# Nanobody substitutions against a fungal REM-1 domain

The target is the REM-1 domain of a protein kinase C-like protein from Cochliobolus heterostrophus. The site is a helical surface where methionine, leucine, isoleucine and tyrosine side chains lie among charged ones.

Target sequence: KYDTPHLGPRIQLMLTQLEFKLSVEKQYKDGIEKMVRLYQMEGDRKSKQDAEAKRIESNQKIQLLKHSLKRYEDLHVD

Starting nanobody (VHH): ELQLVESGGGLVQAGGSLTVSCAASGRTISGYILGWSRQAPGKERELVAGISGNGGTDYADSVKGRFTISRDNAKNTLYLQMNSLKPEDTAMYYCAAIELIKLRSGETELDFYWGQGTQVTVSG

Predicted starting complex, target first:
Amino acid sequence: KYDTPHLGPRIQLMLTQLEFKLSVEKQYKDGIEKMVRLYQMEGDRKSKQDAEAKRIESNQKIQLLKHSLKRYEDLHVD
Amino acid sequence: ELQLVESGGGLVQAGGSLTVSCAASGRTISGYILGWSRQAPGKERELVAGISGNGGTDYADSVKGRFTISRDNAKNTLYLQMNSLKPEDTAMYYCAAIELIKLRSGETELDFYWGQGTQVTVSG
Repeated sequence: KYDTPHLGPRIQLMLTQLEFKLSVEKQYKDGIEKMVRLYQMEGDRKSKQDAEAKRIESNQKIQLLKHSLKRYEDLHVD
Repeated sequence: ELQLVESGGGLVQAGGSLTVSCAASGRTISGYILGWSRQAPGKERELVAGISGNGGTDYADSVKGRFTISRDNAKNTLYLQMNSLKPEDTAMYYCAAIELIKLRSGETELDFYWGQGTQVTVSG
């Protein structure tokens, strides 16, 4: 393990930005889940399909953000 | 441009009731999916209730049976009736409108519109 003082603050800033982005995307996912259920109740197939596609995209983005967060957390500890 | 302004928040005792309102302007809310979210200090914002253009509703488990979302398209207003309030319901409550937007490319975008919030404080 190593500690590079000039990189620490920059890594911490990136961790903060990633955590914020992840929080925002989780809010989007929650909203998308409710949209899917509400459009299904209305029988609006097209809007439901569009929302389901956005759900898939949001889940993928969340996974990428989680991976990035873990990579930066490992650097910060080191 | 859709603008949302919340009102009706305040201090209420645990077990009490309160109604918060959301006045919309700039566009009609008819056809929009609308919702209420809340954010307590130190916590993530969570969507607690949603209502479709046709009146279908969905609630977070934490508020089911206690909160009722409703809309009045003629008044361009969204409501949240909160009953059996608990101290953990203390939060800033935000009105939301949710829109699927079709782009020129044919792709669909998801946008949320949020108000400025109204504070609800439940004392125990």

All structures and changes in binding described here come from computation, not from measurement. Residues are numbered sequentially along each chain, without an antibody numbering scheme. Each variant is built on and compared with the template, meaning the best design so far.

## CDR1, CDR2 and the helix around target Leu38

The first substitution, I33V, shortens a CDR1 isoleucine that rests against target Met35, Leu38 and Tyr39. Predicted binding is weaker. The variant has no reliable pose, but losing a methyl group plausibly loosens the fit against this hydrophobic patch.

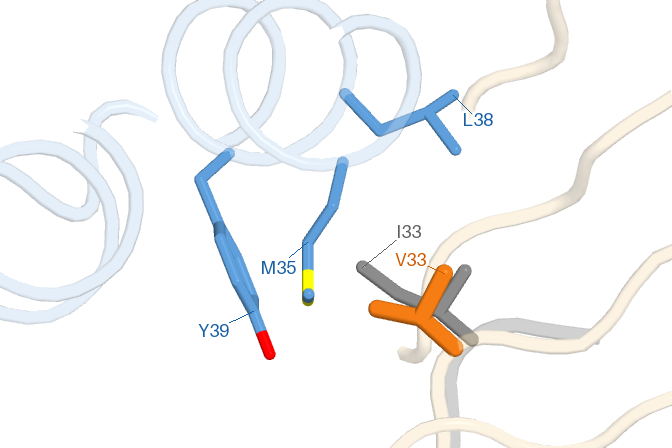
I33V beside target Met35, Leu38 and Tyr39, with the old side chain in gray, the new one in orange and target residues in blue. In every panel, a dashed line is a polar contact in that particular model; the discussion ignores those that don't recur across predictions.

In CDR2, G53H puts a histidine where glycine only grazes target Glu42. This variant probably ranks lower. His53 makes just marginal contact with target Tyr39 and Glu42, and among other shifts, binder Asp58 loses its salt bridge to target Lys34. The ring may disturb the loop while adding little itself.

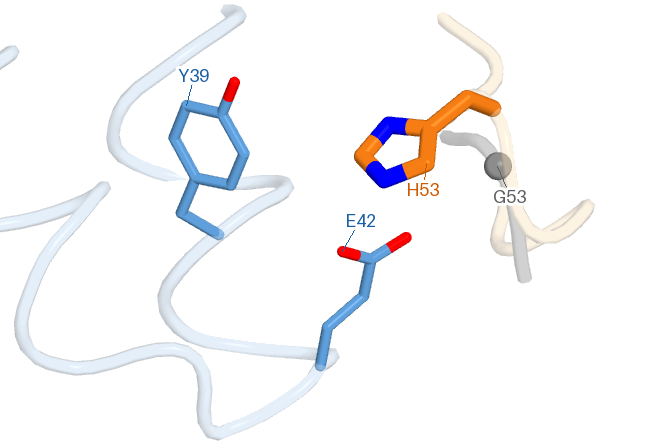
G53H with target Tyr39 and Glu42.

Binder Asp58, also in CDR2, forms salt bridges with target Lys34 and Arg37 and touches Leu38. Replacing it through D58Y is predicted to diminish binding sharply. The modelled complex is too uncertain to show whether the cause is added bulk or lost charge.

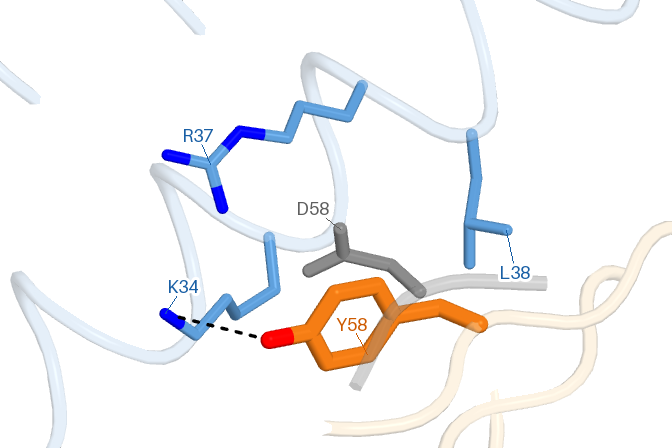
D58Y with target Lys34, Arg37 and Leu38.

## Around the three binding loops

F112Q removes a CDR3 aromatic ring that lies against target Tyr28 and Gly31. The result is expected to be a weaker binder. Its contacts cannot be assigned with confidence, but a glycine leaves an open spot on a helix, which phenylalanine likely covers better than polar glutamine does.

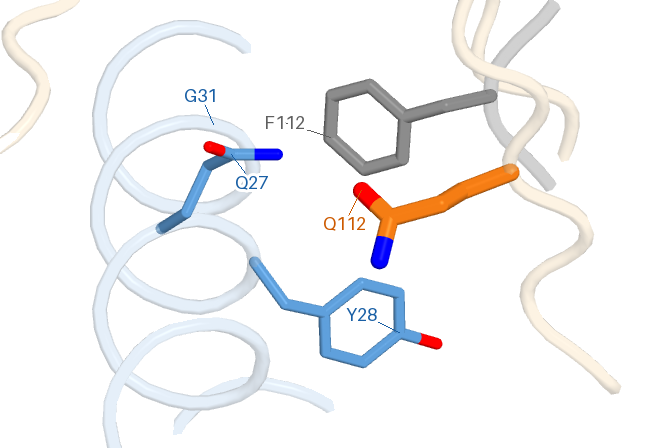
F112Q near target Gln27, Tyr28 and Gly31.

N54K changes a CDR2 asparagine that touches target Glu42 and makes a backbone hydrogen bond to it. Predicted binding is about the same, so the template keeps Asn54. Lysine preserves these interactions, as is reasonable for a bond made through the backbone, and its charge yields no salt bridge to the glutamate.

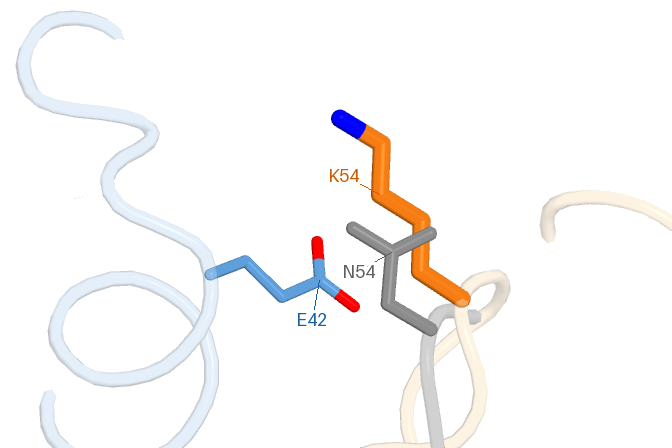
N54K beside target Glu42.

Leu110 in CDR3 sits against target Ile32 and Met35, and L110Y gives it a larger, aromatic side chain. The variant ranks far lower. No dependable pose emerges, though one possibility is that the rigid ring does not fit where leucine does.

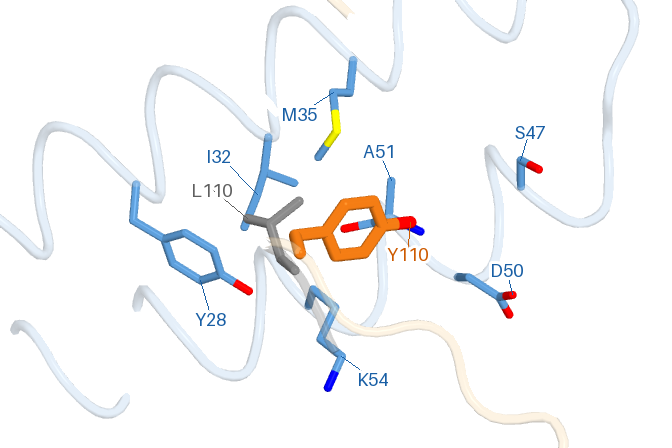
L110Y among target residues including Tyr28, Ile32, Met35 and Lys54.

Back in CDR1, I33P replaces the isoleucine covering target Met35, Leu38 and Tyr39. Predicted binding is much weaker, and the placement of the nanobody becomes uncertain. Proline restricts the backbone and lacks an amide hydrogen, so it may distort the loop as well as give up packing.

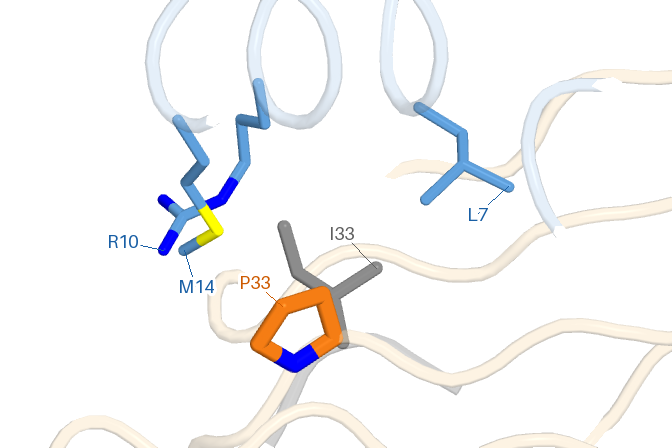
I33P, with the old binder laid onto the new pose and target Leu7, Arg10 and Met14 drawn.

K102N neutralizes a CDR3 lysine that lies near a like charge, target Lys46. The substitution is predicted to diminish binding. Relief of repulsion would suggest the opposite, and there is no trustworthy pose to explain the result.

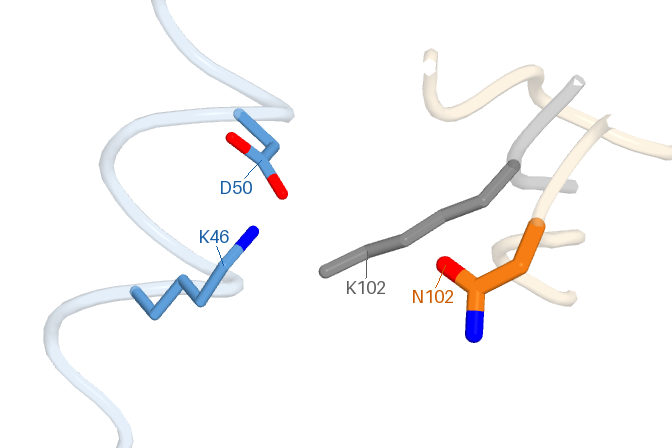
K102N with target Lys46 and Asp50.

E109K reverses the charge of a CDR3 glutamate that just brushes target Lys54. This variant ranks lower. Its geometry is unresolved, but a new positive charge near that lysine could be unfavorable even without close packing.

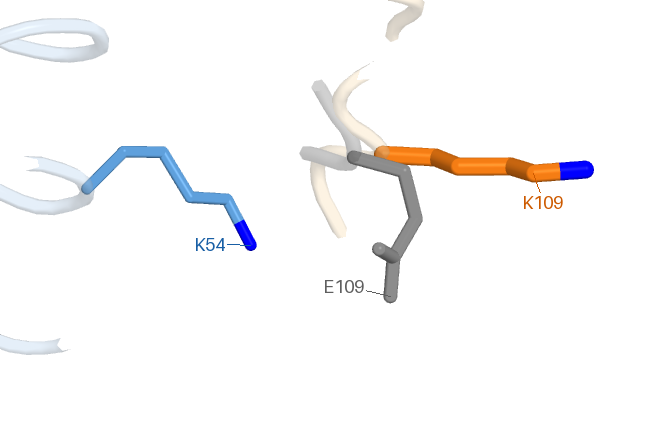
E109K beside target Lys54.

## CDR2 along target Lys34 to Glu42

With the starting design still the template, G56T adds a side chain to a CDR2 glycine that scarcely reaches target Leu38. Predicted binding is stronger, and this variant becomes the template. Thr56 lies against target Met41 and Glu42 and hydrogen-bonds to the latter, while binder Asp58 shifts its packing from target Leu38 to Met41. Threonine probably suits this mixed surface because it offers both a methyl and a hydroxyl group.

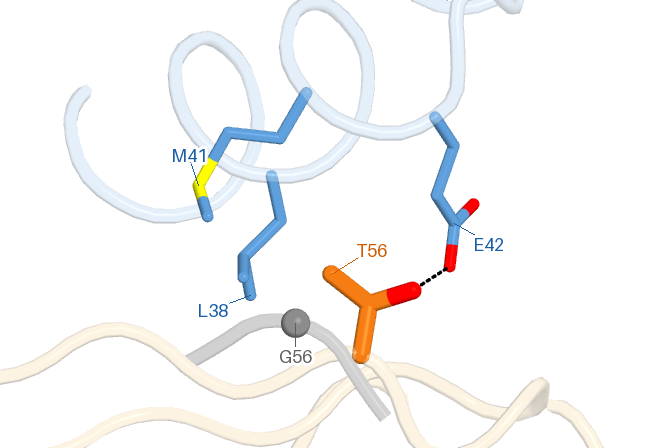
G56T with target Leu38, Met41 and Glu42.

D58L replaces the aspartate that now pairs with target Lys34 and Arg37 and touches Met41. The ranking is essentially unchanged, and Asp58 stays. Leu58 contacts target Arg37, Leu38 and Met41, while binder framework Ser37 gains hydrogen bonds to target Asp30 and Lys34. These contacts may offset the lost salt bridges, which suggests that charge loss alone does not account for the tyrosine result.

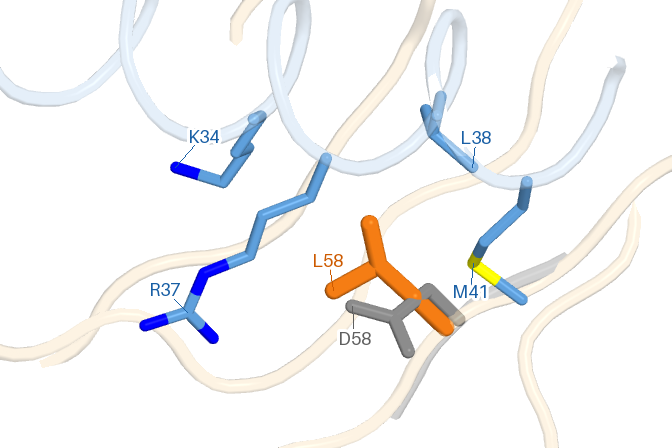
D58L with target Lys34, Arg37, Leu38 and Met41.

## The base of CDR3 near target Met35

Binder Ile98 contacts target Gly31, Ile32 and Met35, and I98W enlarges it considerably. The substitution is predicted to boost binding and is carried forward. Trp98 lies over target Gly31 and Met35 without gaining any partner, so the contacts alone do not explain the improvement. Its flat ring may simply cover the helix better at the glycine.

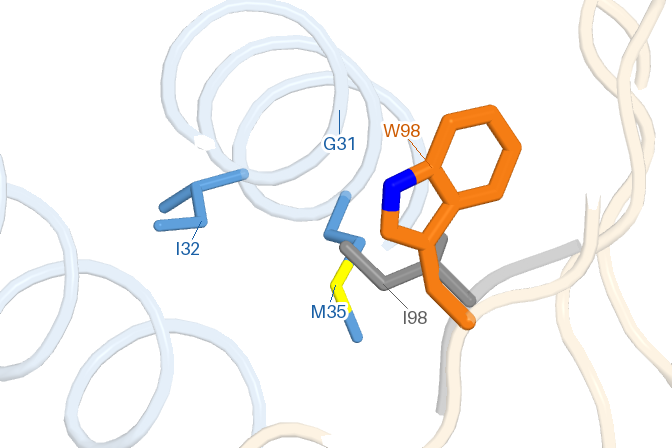
I98W with target Gly31, Ile32 and Met35.

Next door, E99R reverses the charge of a binder glutamate that has no consistent contact with the target. The variant ranks higher and becomes the template, now carrying G56T, I98W and E99R. Arg99 only skims target Met35, but binder Trp98 gains a hydrogen bond to the backbone of target Gly31 and packing against Lys34. The benefit may therefore be indirect, through a repositioned loop, and it comes despite losses that include a salt bridge from binder Lys102 to target Asp50.

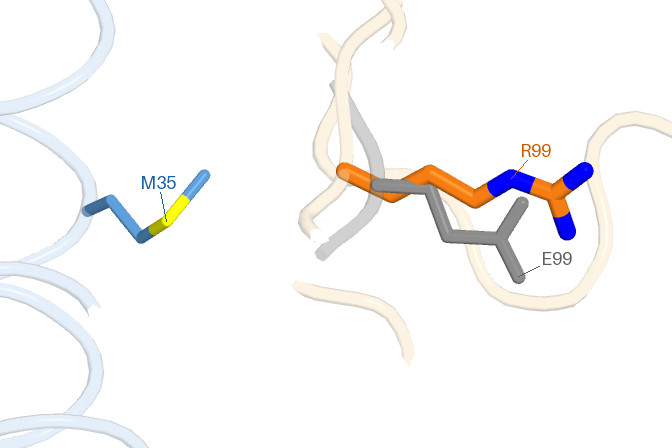
E99R near target Met35.

## CDR1 and CDR3 on the hydrophobic patch

I33Y brings an aromatic ring to the CDR1 position that touches target Met35, Leu38 and Tyr39. This is expected to be a much weaker binder. Tyr33 keeps those partners and adds a hydrogen bond to target Glu42, but binder Asn54 loses its own bond to that glutamate and binder Thr56 loses contact with target Leu38. The larger residue seems to crowd CDR2.

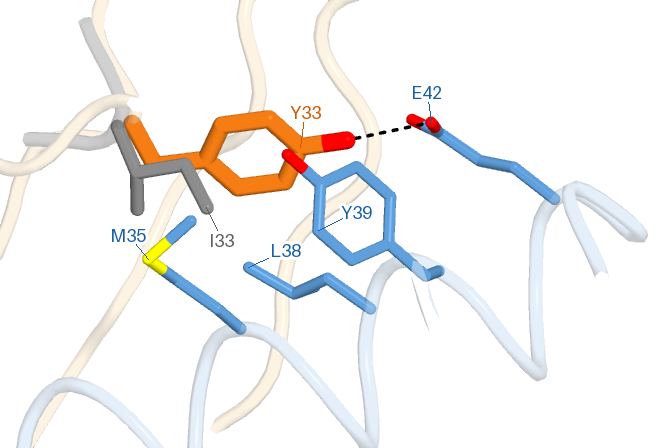
I33Y with target Met35, Leu38, Tyr39 and Glu42.

In the current template, binder Leu110 rests on target Tyr28 and Ile32, and L110I moves its branch point closer to the backbone. Predicted binding is weaker. Ile110 contacts target Ile32, Met35 and Lys54 but not Tyr28, and binder Trp98 loses its hydrogen bond to target Gly31. Since the two side chains are isomers, shape is the likely cause.

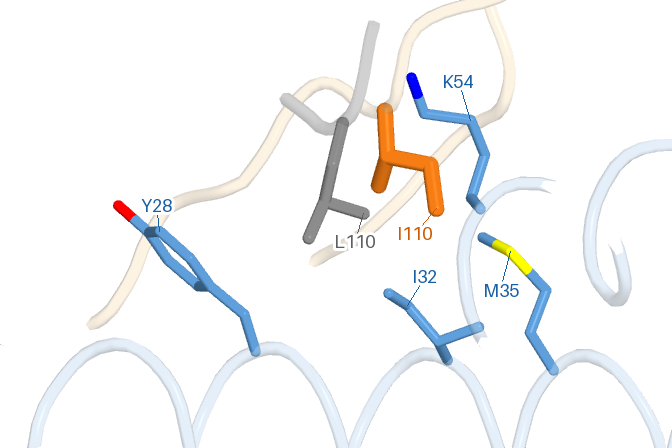
L110I with target Tyr28, Ile32, Met35 and Lys54.

L100K puts a charge on a CDR3 residue nestled among target Met35, Asp50, Ala51 and Lys54. The variant ranks far lower. Lys100 forms a salt bridge with target Asp50 and a hydrogen bond with Ser47, but gives up Met35, Ala51 and Lys54, and the hydrogen bond from binder Trp98 is again lost. The new polar contacts apparently cannot repay the loss of nonpolar packing.

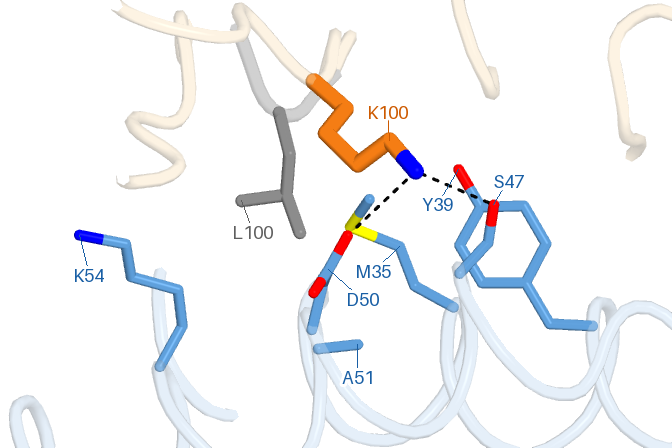
L100K among target residues including Met35, Ser47, Asp50 and Ala51.

L110V shortens the binder leucine that reaches target Tyr28 and Ile32. It is predicted to diminish binding. Like isoleucine, valine settles against target Ile32, Met35 and Lys54 and misses Tyr28, and binder framework Glu44 loses its salt bridge to target Lys26. Taken with the tyrosine variant, this suggests that leucine provides reach without excess bulk.

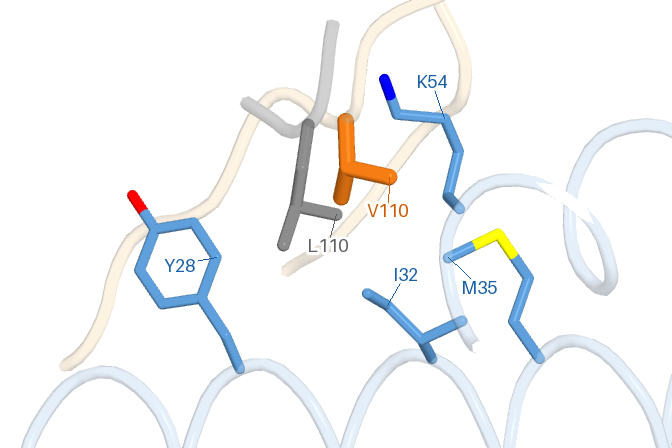
L110V with target Tyr28, Ile32, Met35 and Lys54.

## The polar contacts of CDR2

D58W replaces the aspartate that forms salt bridges with target Lys34 and Arg37 and, in this template, also touches Leu38 and Met41. Predicted binding is far weaker. Trp58 lies against target Lys34, Arg37 and Met41 with no charge pairing, and binder Asn54 loses its hold on target Glu42. Because leucine is tolerated here in an earlier template while both aromatics fare badly, bulk is the likelier problem.

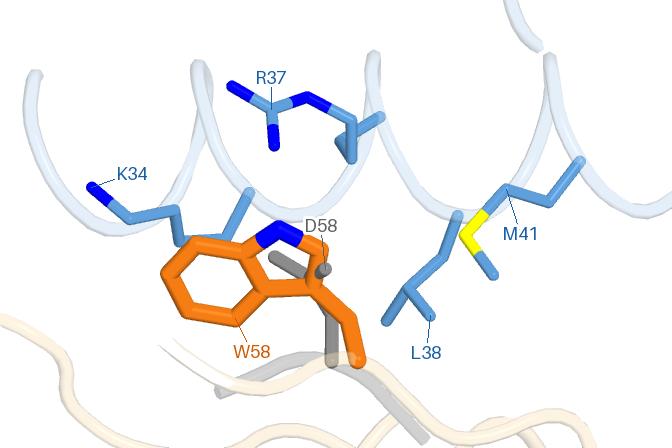
D58W with target Lys34, Arg37, Leu38 and Met41.

Binder Ser52 hydrogen-bonds to target Glu42, and S52N swaps its hydroxyl for a larger amide. The variant ranks much lower. Asn52 still bonds to that glutamate and also presses against it, but binder Thr56 loses its hydrogen bond to target Glu42 and its contact with Leu38. Even a modest increase in size may upset this shared network.

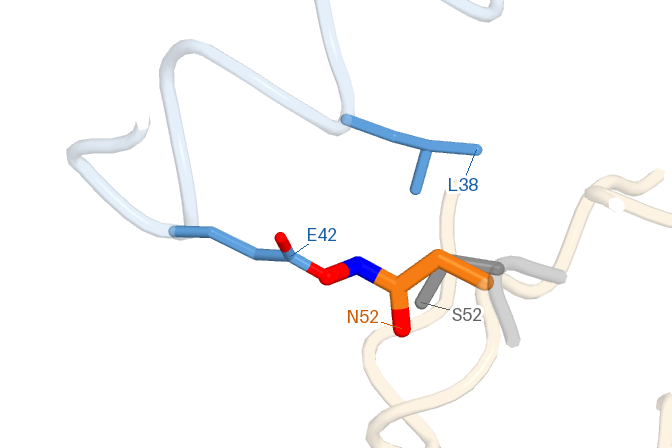
S52N with target Leu38 and Glu42.

## The interface as a whole

The best design overall carries G56T, I98W and E99R, and its predicted binding is far stronger than that of the starting nanobody.

Final sequence: ELQLVESGGGLVQAGGSLTVSCAASGRTISGYILGWSRQAPGKERELVAGISGNGTTDYADSVKGRFTISRDNAKNTLYLQMNSLKPEDTAMYYCAAWRLIKLRSGETELDFYWGQGTQVTVSG

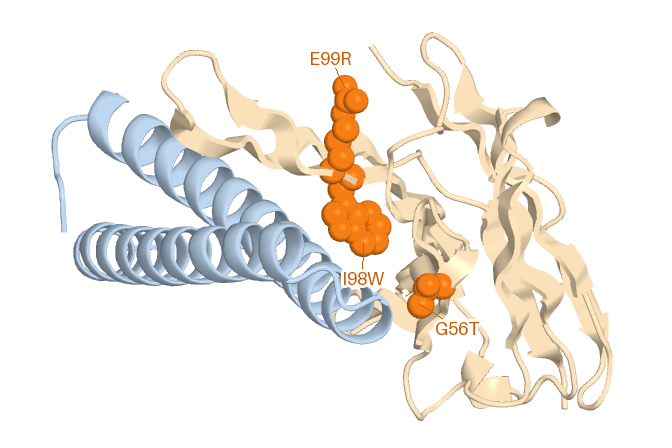
The final complex, with the target in pale blue, the binder in pale orange and the side chains that differ from the start as orange spheres.

The final interface is modelled with confidence. On the target's hydrophobic patch, the predictions favor closely fitted nonpolar side chains: binder Ile33 against target Met35, Leu38 and Tyr39, binder Trp98 over target Gly31, and binder Leu100 between target Met35 and Ala51. Binder Leu110 and Phe112 cover target Tyr28. The framework also takes part through Glu44, Arg45, Leu47 and Trp114, although no variant tests these positions.

Around target Glu42, the predictions favor small hydrogen-bonding residues, Ser52 and Thr56, and probably glycine at binder position 53, while position 54 accepts asparagine or lysine. Binder position 58 can use either aspartate for charge pairing or leucine for packing. In CDR3, Arg99, Lys102 and Glu109 are preferred over the alternatives tried, despite little direct contact.

The predictions disfavor aromatics at binder position 58, tyrosine at 33 or 110, valine or proline at 33, beta-branched residues at 110, asparagine at 52, and polar replacements for Leu100 or Phe112. On this surface, a new hydrogen bond or salt bridge appears to be a poor trade when it costs hydrophobic packing or displaces a neighbor from target Glu42.